The starting design is an antibody Fv that lies across a largely helical face of its target, a DUF305 domain-containing protein from Pseudomonadota. None of these binders has been made or assayed, so every structure and binding effect is a prediction.

Target: MKKLMTFITLSAVAVSNYAQANEQPHQAHMNMPMSTDSAMQQELMQGMNQMNQDMMAAAQYKDPDVAFAAGMLPHHIGAVKMAEVELKYGKDPEMRKLAEDIINAQQAEIEQMQKWLKAHNKKASRSLHPR

Starting design: VH: QVQLVESGPEMRKPGESLKISCKTSGYDFTDYWVAWVRQLPGKGLQWMGIIYPGDSDIRYHPSVQGHVTMSTDSSLTTAYLQWSSLKASDTGIYYCARSIGGGSPLEGLASWGQGTLVTVSS VL: DIQLTQSPDSLAVSLGERATINCKSSQSLLLYNGFLPYLAWYQHKSGQPPKLLFFWADTRASGVSDRFSGSGSGTDFTLTIDNLQAEDVALYYCQHLGNNTSNFGQGTKLEIK

Numbering runs sequentially along each chain. Binder residues are marked HC (heavy chain) or LC (light chain), and unmarked residues belong to the target.

The HC covers a charged stretch, with CDR-H1 and CDR-H2 around Pro93 and Lys97, and CDR-H3 against Arg96 and Glu100. On the LC side, CDR-L1 spreads over the helix running from Ile77 to Lys88, while CDR-L3 hydrogen-bonds to Glu100, Asn104 and Gln107.

## Mutant 1: HC 104 and LC 32

HC Ser104→Leu comes paired with LC Tyr32→Trp. The CDR-H3 serine only grazes Leu87, Arg96 and Glu100, whereas the CDR-L1 tyrosine packs against Ile77, Val80, Gln107 and Ile110.

The predicted grip loosens sharply, and no reliable pose emerges. Both side chains grow, so crowding is plausible, but either could be responsible.

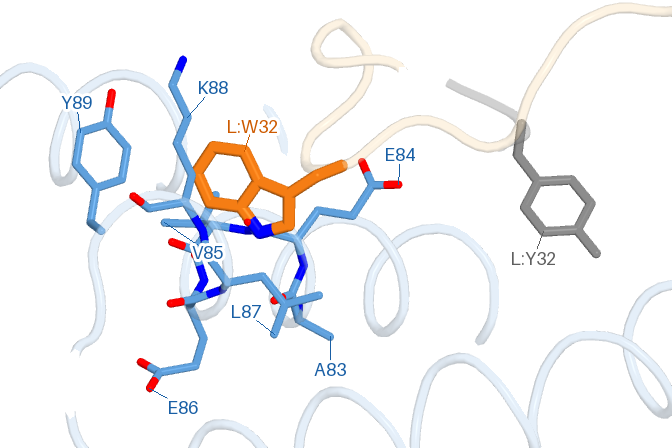
LC Tyr32→Trp overlaid on the earlier pose near Glu84, Leu87 and Lys88, with the old side chain gray, the new one orange and the target blue. These views use one predicted model apiece and draw its polar contacts as dashes; some don't hold up in repeat predictions, and the text doesn't count them.

## Mutant 2: LC 31

LC Leu31→Phe changes a CDR-L1 residue that rests on Val80.

Computed binding is far down against the starting design, and the complex cannot be placed with confidence. Both residues are hydrophobic, so I suspect shape: a rigid ring may not fit where leucine does.

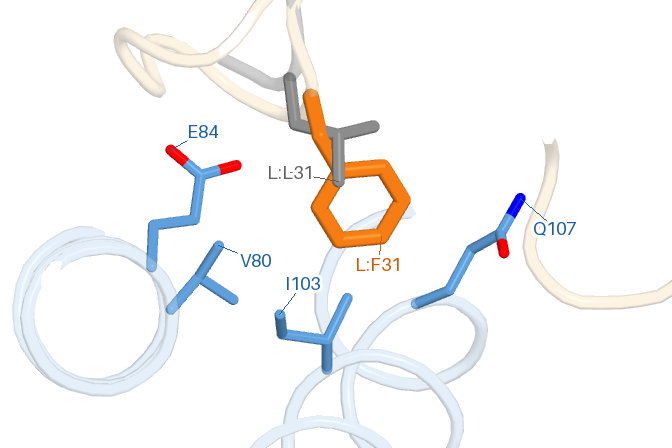
LC Leu31→Phe with Val80, Glu84, Ile103 and Gln107.

## Mutant 3: LC 100

LC Asn100→Gly removes a CDR-L3 side chain at a position that hydrogen-bonds to Asn104.

Modeling suggests the binder roughly retains its affinity, and the starting design stays. Glycine hardly reaches Asn104. LC Asn99 also loses its Glu100 hydrogen bond and its packing on Asn104, and LC Leu31 leaves Val80. Apparently these contacts are dispensable here.

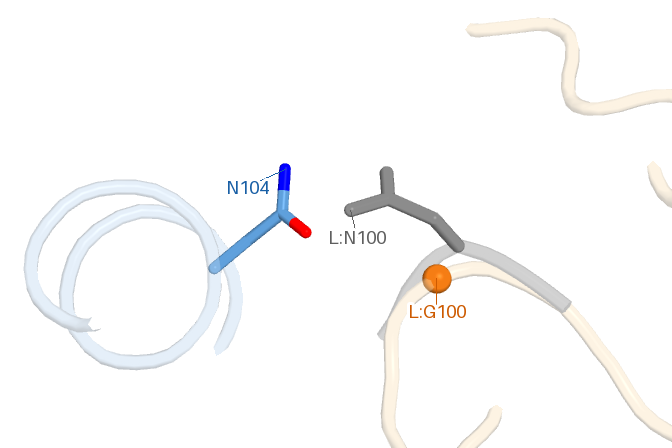
LC Asn100→Gly beside Asn104.

## Mutant 4: HC 52 and LC 100

HC Tyr52→His alters a CDR-H2 ring packed against Lys97, and LC Asn100→Leu replaces the same partner of Asn104.

Following these substitutions, predicted binding is greatly reduced. The histidine still packs on Lys97, the leucine only brushes Asn104, and LC Asn99 loses its bond to Glu100. Glycine tolerated similar losses, so the contacts do not explain the drop. A smaller ring against lysine or a greasy side chain beside an amide could be at fault.

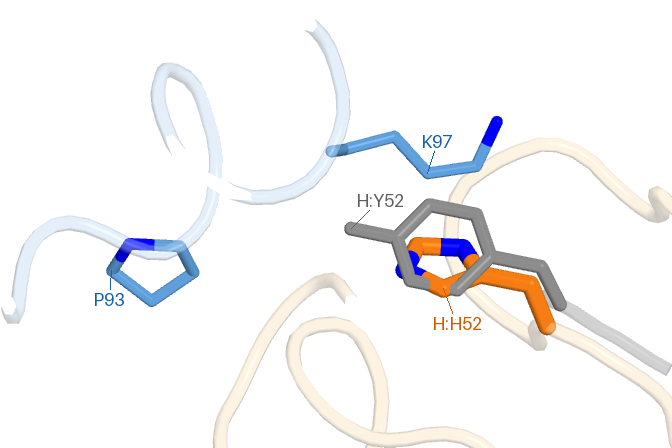
HC Tyr52→His with Pro93 and Lys97.

## Mutant 5: HC 103

HC Gly103→Asp adds a charged side chain where CDR-H3 skims Pro93, Arg96, Lys97 and Glu100.

The modeled grip weakens drastically, leaving no dependable pose. Despite the basic residues nearby, aspartate may lack room, repel Glu100, or disfavor a backbone conformation that glycine allows.

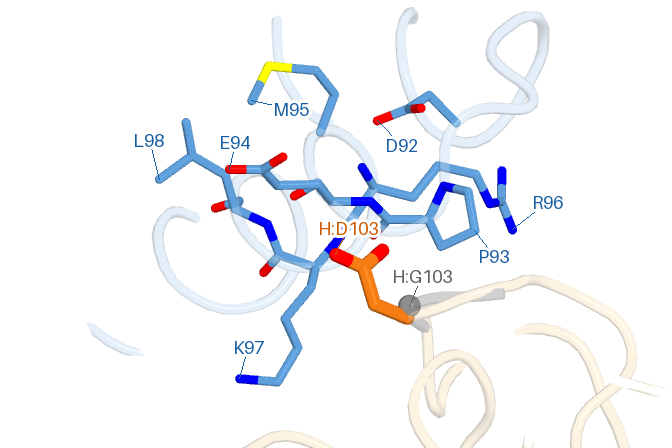
HC Gly103→Asp overlaid on the earlier pose near Pro93, Arg96 and Lys97.

## Mutant 6: LC 35

LC Phe35→His changes a CDR-L1 residue whose ring lies against Glu43 and Lys81 and whose backbone hydrogen-bonds to Glu84.

Predicted binding is about flat, so the substitution is not kept. The backbone bond survives while the packing goes, suggesting that the phenyl ring adds little against these charged side chains.

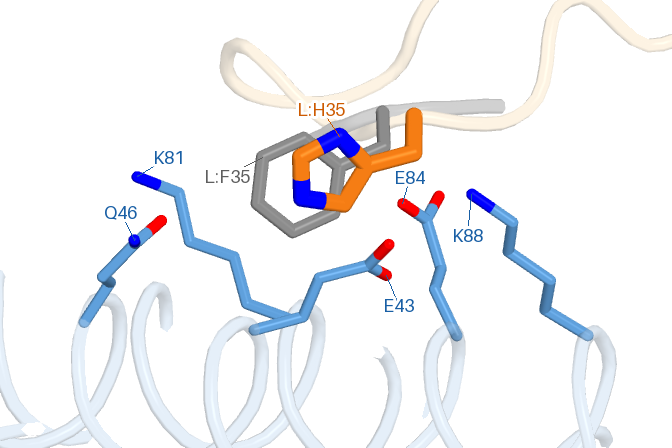
LC Phe35→His with Glu43, Lys81 and Glu84.

## Mutant 7: HC 57 and LC 33

HC Asp57→Tyr is combined with LC Asn33→Phe. The CDR-H2 aspartate forms a salt bridge with Lys97 but also sits near the like-charged Asp101. The CDR-L1 asparagine lightly touches Ile77 and Lys81.

In the model the binder loses much of its affinity and has no convincing pose. Giving up the salt bridge may outweigh any relief of repulsion, or either new ring may be too bulky.

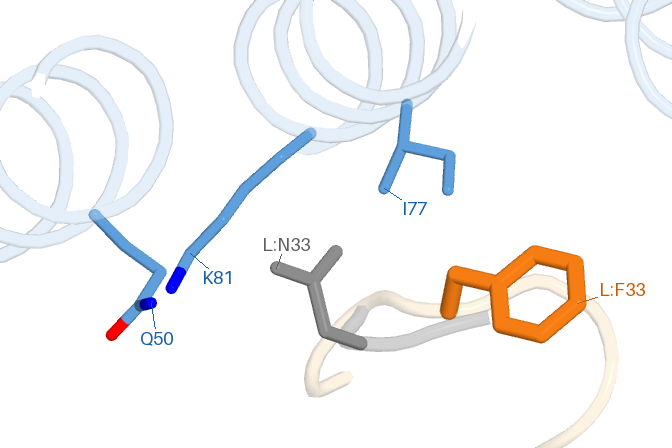
LC Asn33→Phe overlaid on the earlier pose near Gln50, Ile77 and Lys81.

## Mutant 8: HC 104

HC Ser104→Val revisits, on its own, the serine at the fringe of Leu87, Arg96 and Glu100.

Binding is predicted to fall steeply, again without a trustworthy pose. Taken with the earlier leucine, this suggests that a branched hydrophobe is unwelcome here, and that a small hydroxyl better suits the charged surroundings.

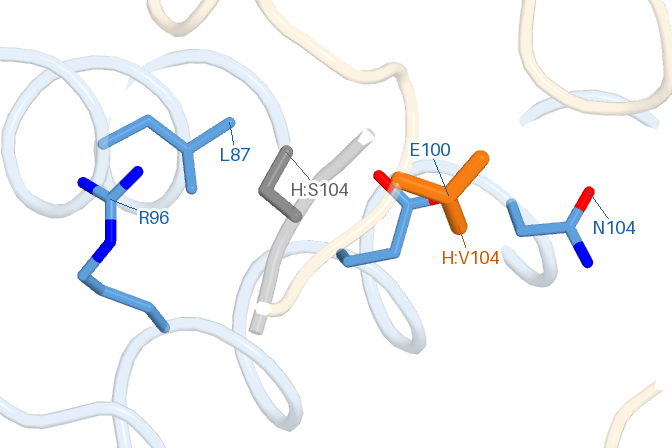
HC Ser104→Val overlaid on the earlier pose near Leu87, Arg96 and Glu100.

## Mutant 9: HC 102

HC Gly102→Pro alters a CDR-H3 residue that hydrogen-bonds to Arg96 through its backbone.

The predicted grip tightens, making this the best design so far. Proline keeps that bond and packs against Pro93 and Arg96. Further along, HC Ser104 now packs on Leu87 and hydrogen-bonds to Glu100, and HC Leu106 reaches Ile103, although LC Asn99 lets go of Glu100. Proline restricts the backbone, so it probably holds the loop in a shape that fits.

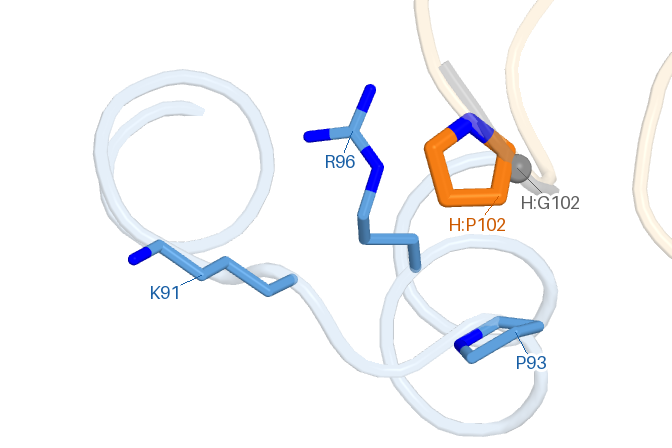
HC Gly102→Pro with Lys91, Pro93 and Arg96.

## Mutant 10: LC 33 and LC 99

With HC Pro102 carried forward, LC Asn33→Asp joins LC Asn99→Thr. The first asparagine grazes Lys81; the second packs on Ile103 and Asn104 and hydrogen-bonds to Gln107.

Computed binding is roughly level with the best design so far, and neither substitution is kept. The aspartate makes no salt bridge with Lys81. Threonine preserves the packing and bonds to Asn104 instead of Gln107, which looks like an even trade. HC Ser104 gains packing on Glu100.

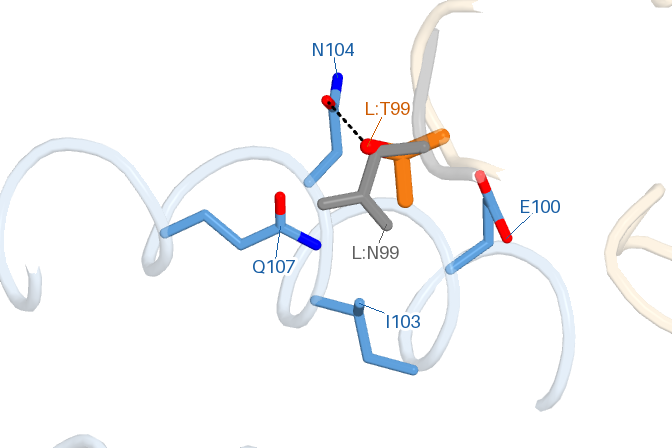
LC Asn99→Thr with Ile103, Asn104 and Gln107.

## Mutant 11: HC 102 and LC 99

HC Pro102→His replaces the ring resting on Pro93 and Arg96, while LC Asn99→Val replaces the amide bonded to Gln107.

Modeling points to a large loss of affinity, and the pose shifts. Histidine keeps the backbone bond to Arg96 and adds a bond to the Lys91 backbone, but of the two packing partners only Pro93 remains. Valine packs on Asn104 alone. HC Ser104 loses its Glu100 bond, and LC Tyr32 leaves Val80. A looser CDR-H3, the missing polar group at LC 99, or both could account for this.

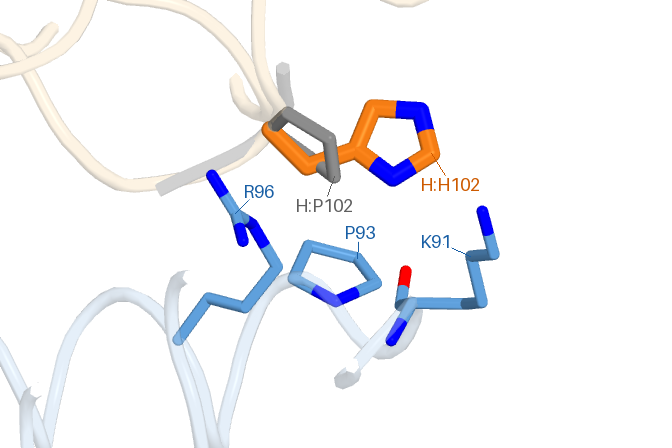
HC Pro102→His with Lys91, Pro93 and Arg96.

## Mutant 12: LC 99 and LC 100

LC Asn99→Thr returns, now with LC Asn100→Lys. In the HC Pro102 design, the first asparagine contacts Ile103, Asn104 and Gln107, while the second scarcely meets Asn104.

Following this pair, predicted binding is enhanced, and both substitutions are carried forward. Threonine keeps the packing and hydrogen-bonds to both Asn104 and Gln107, and lysine also bonds to Asn104. HC Ser104 gains packing on Glu100, and HC Leu106 on Leu87. The richer bonding to the target's amides is a likely reason, though neither substitution is tested alone.

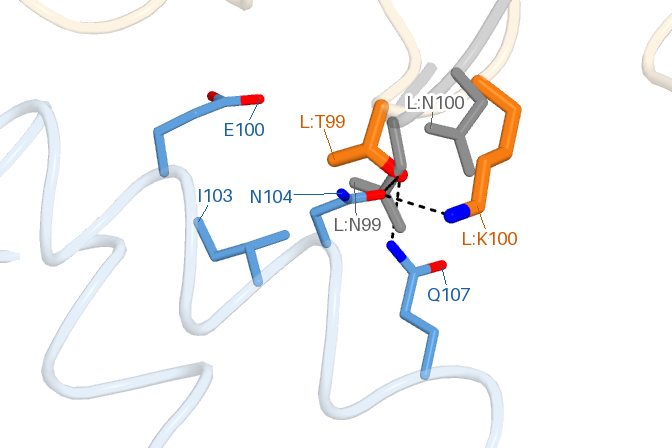
LC Asn99→Thr and LC Asn100→Lys with Glu100, Ile103, Asn104 and Gln107.

## Mutant 13: HC 106

HC Leu106→Lys puts a charge on a CDR-H3 residue packed against Leu87, Glu100 and Ile103.

The modeled grip neither tightens nor loosens appreciably, so leucine stays. Lysine keeps the packing and adds a salt bridge to Glu100 and a hydrogen bond to Asn104. However, LC Lys100 loses its own bond to Asn104, and LC Thr99 comes off Ile103. The gains and losses seem to cancel.

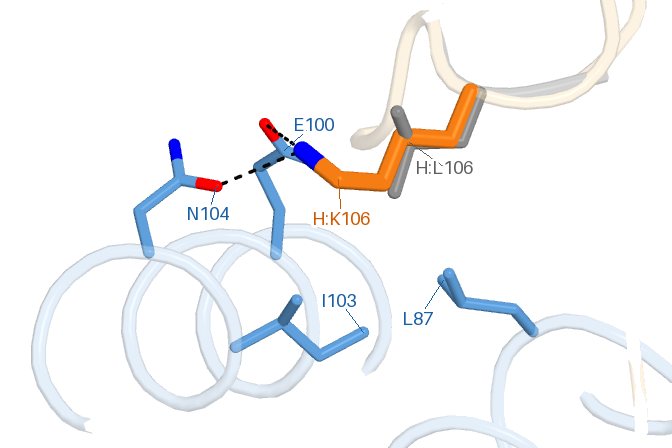
HC Leu106→Lys with Leu87, Glu100, Ile103 and Asn104.

## Mutant 14: HC 110

HC Ala110→Gly trims a CDR-H3 residue that has no lasting contact with the target.

Predicted binding is essentially flat, and alanine is retained. Glycine makes no steady contact either, as fits a position away from the interface.

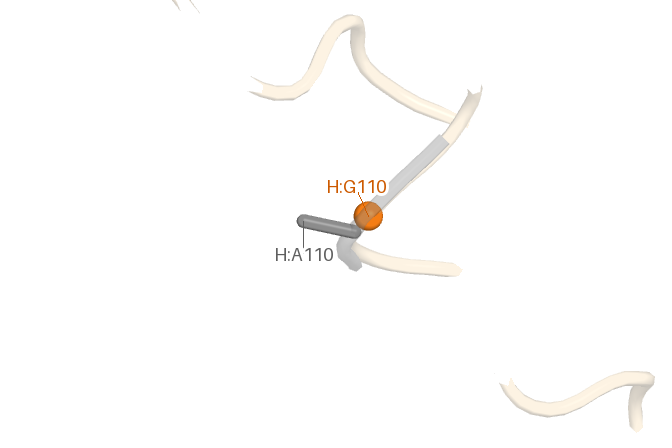
HC Ala110→Gly, with no target residue near enough to draw.

## What the target wants

The best design overall is mutant 12, carrying HC Gly102→Pro, LC Asn99→Thr and LC Asn100→Lys. It is predicted to bind far better than the start, with a confidently modeled interface.

Final design: VH: QVQLVESGPEMRKPGESLKISCKTSGYDFTDYWVAWVRQLPGKGLQWMGIIYPGDSDIRYHPSVQGHVTMSTDSSLTTAYLQWSSLKASDTGIYYCARSIGPGSPLEGLASWGQGTLVTVSS VL: DIQLTQSPDSLAVSLGERATINCKSSQSLLLYNGFLPYLAWYQHKSGQPPKLLFFWADTRASGVSDRFSGSGSGTDFTLTIDNLQAEDVALYYCQHLGTKTSNFGQGTKLEIK

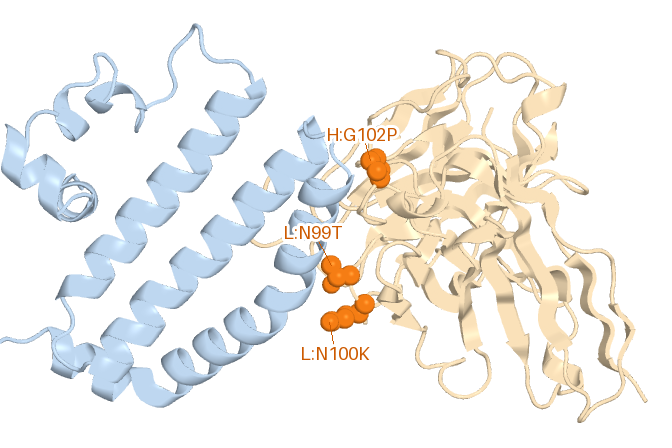
The final complex, with the target pale blue, the binder pale orange and the substituted side chains as orange spheres.

The predictions favor a closely fitted CDR-H3: proline at HC 102 against Pro93 and Arg96, glycine at HC 103, and serine at HC 104 bonded to Glu100. HC 106 accepts leucine or lysine, both offering a hydrocarbon stretch to Leu87 and Ile103. In CDR-L3, they favor hydrogen-bonding side chains facing Asn104 and Gln107, best supplied here by LC Thr99 and LC Lys100 together.

The supporting contacts persist from the start, though most are not tested singly. HC Trp33 and HC Tyr52 pack on Lys97, which HC Asp55 and HC Asp57 salt-bridge, while HC Glu107 pairs with Arg96 and HC Arg59 with Glu100. LC Tyr32 covers the hydrophobic patch of Ile77, Val80 and Ile110, LC Tyr38 bonds to Glu84, and LC Trp56 lies on Leu87 and Lys88.

The models argue against phenylalanine at LC 31, aspartate at HC 103 and branched hydrophobes at HC 104, whereas LC 35 and HC 110 tolerate the changes tried. Light contact does not guarantee spare room on this surface, and a new salt bridge may bring no predicted gain if it displaces a neighbor's bond.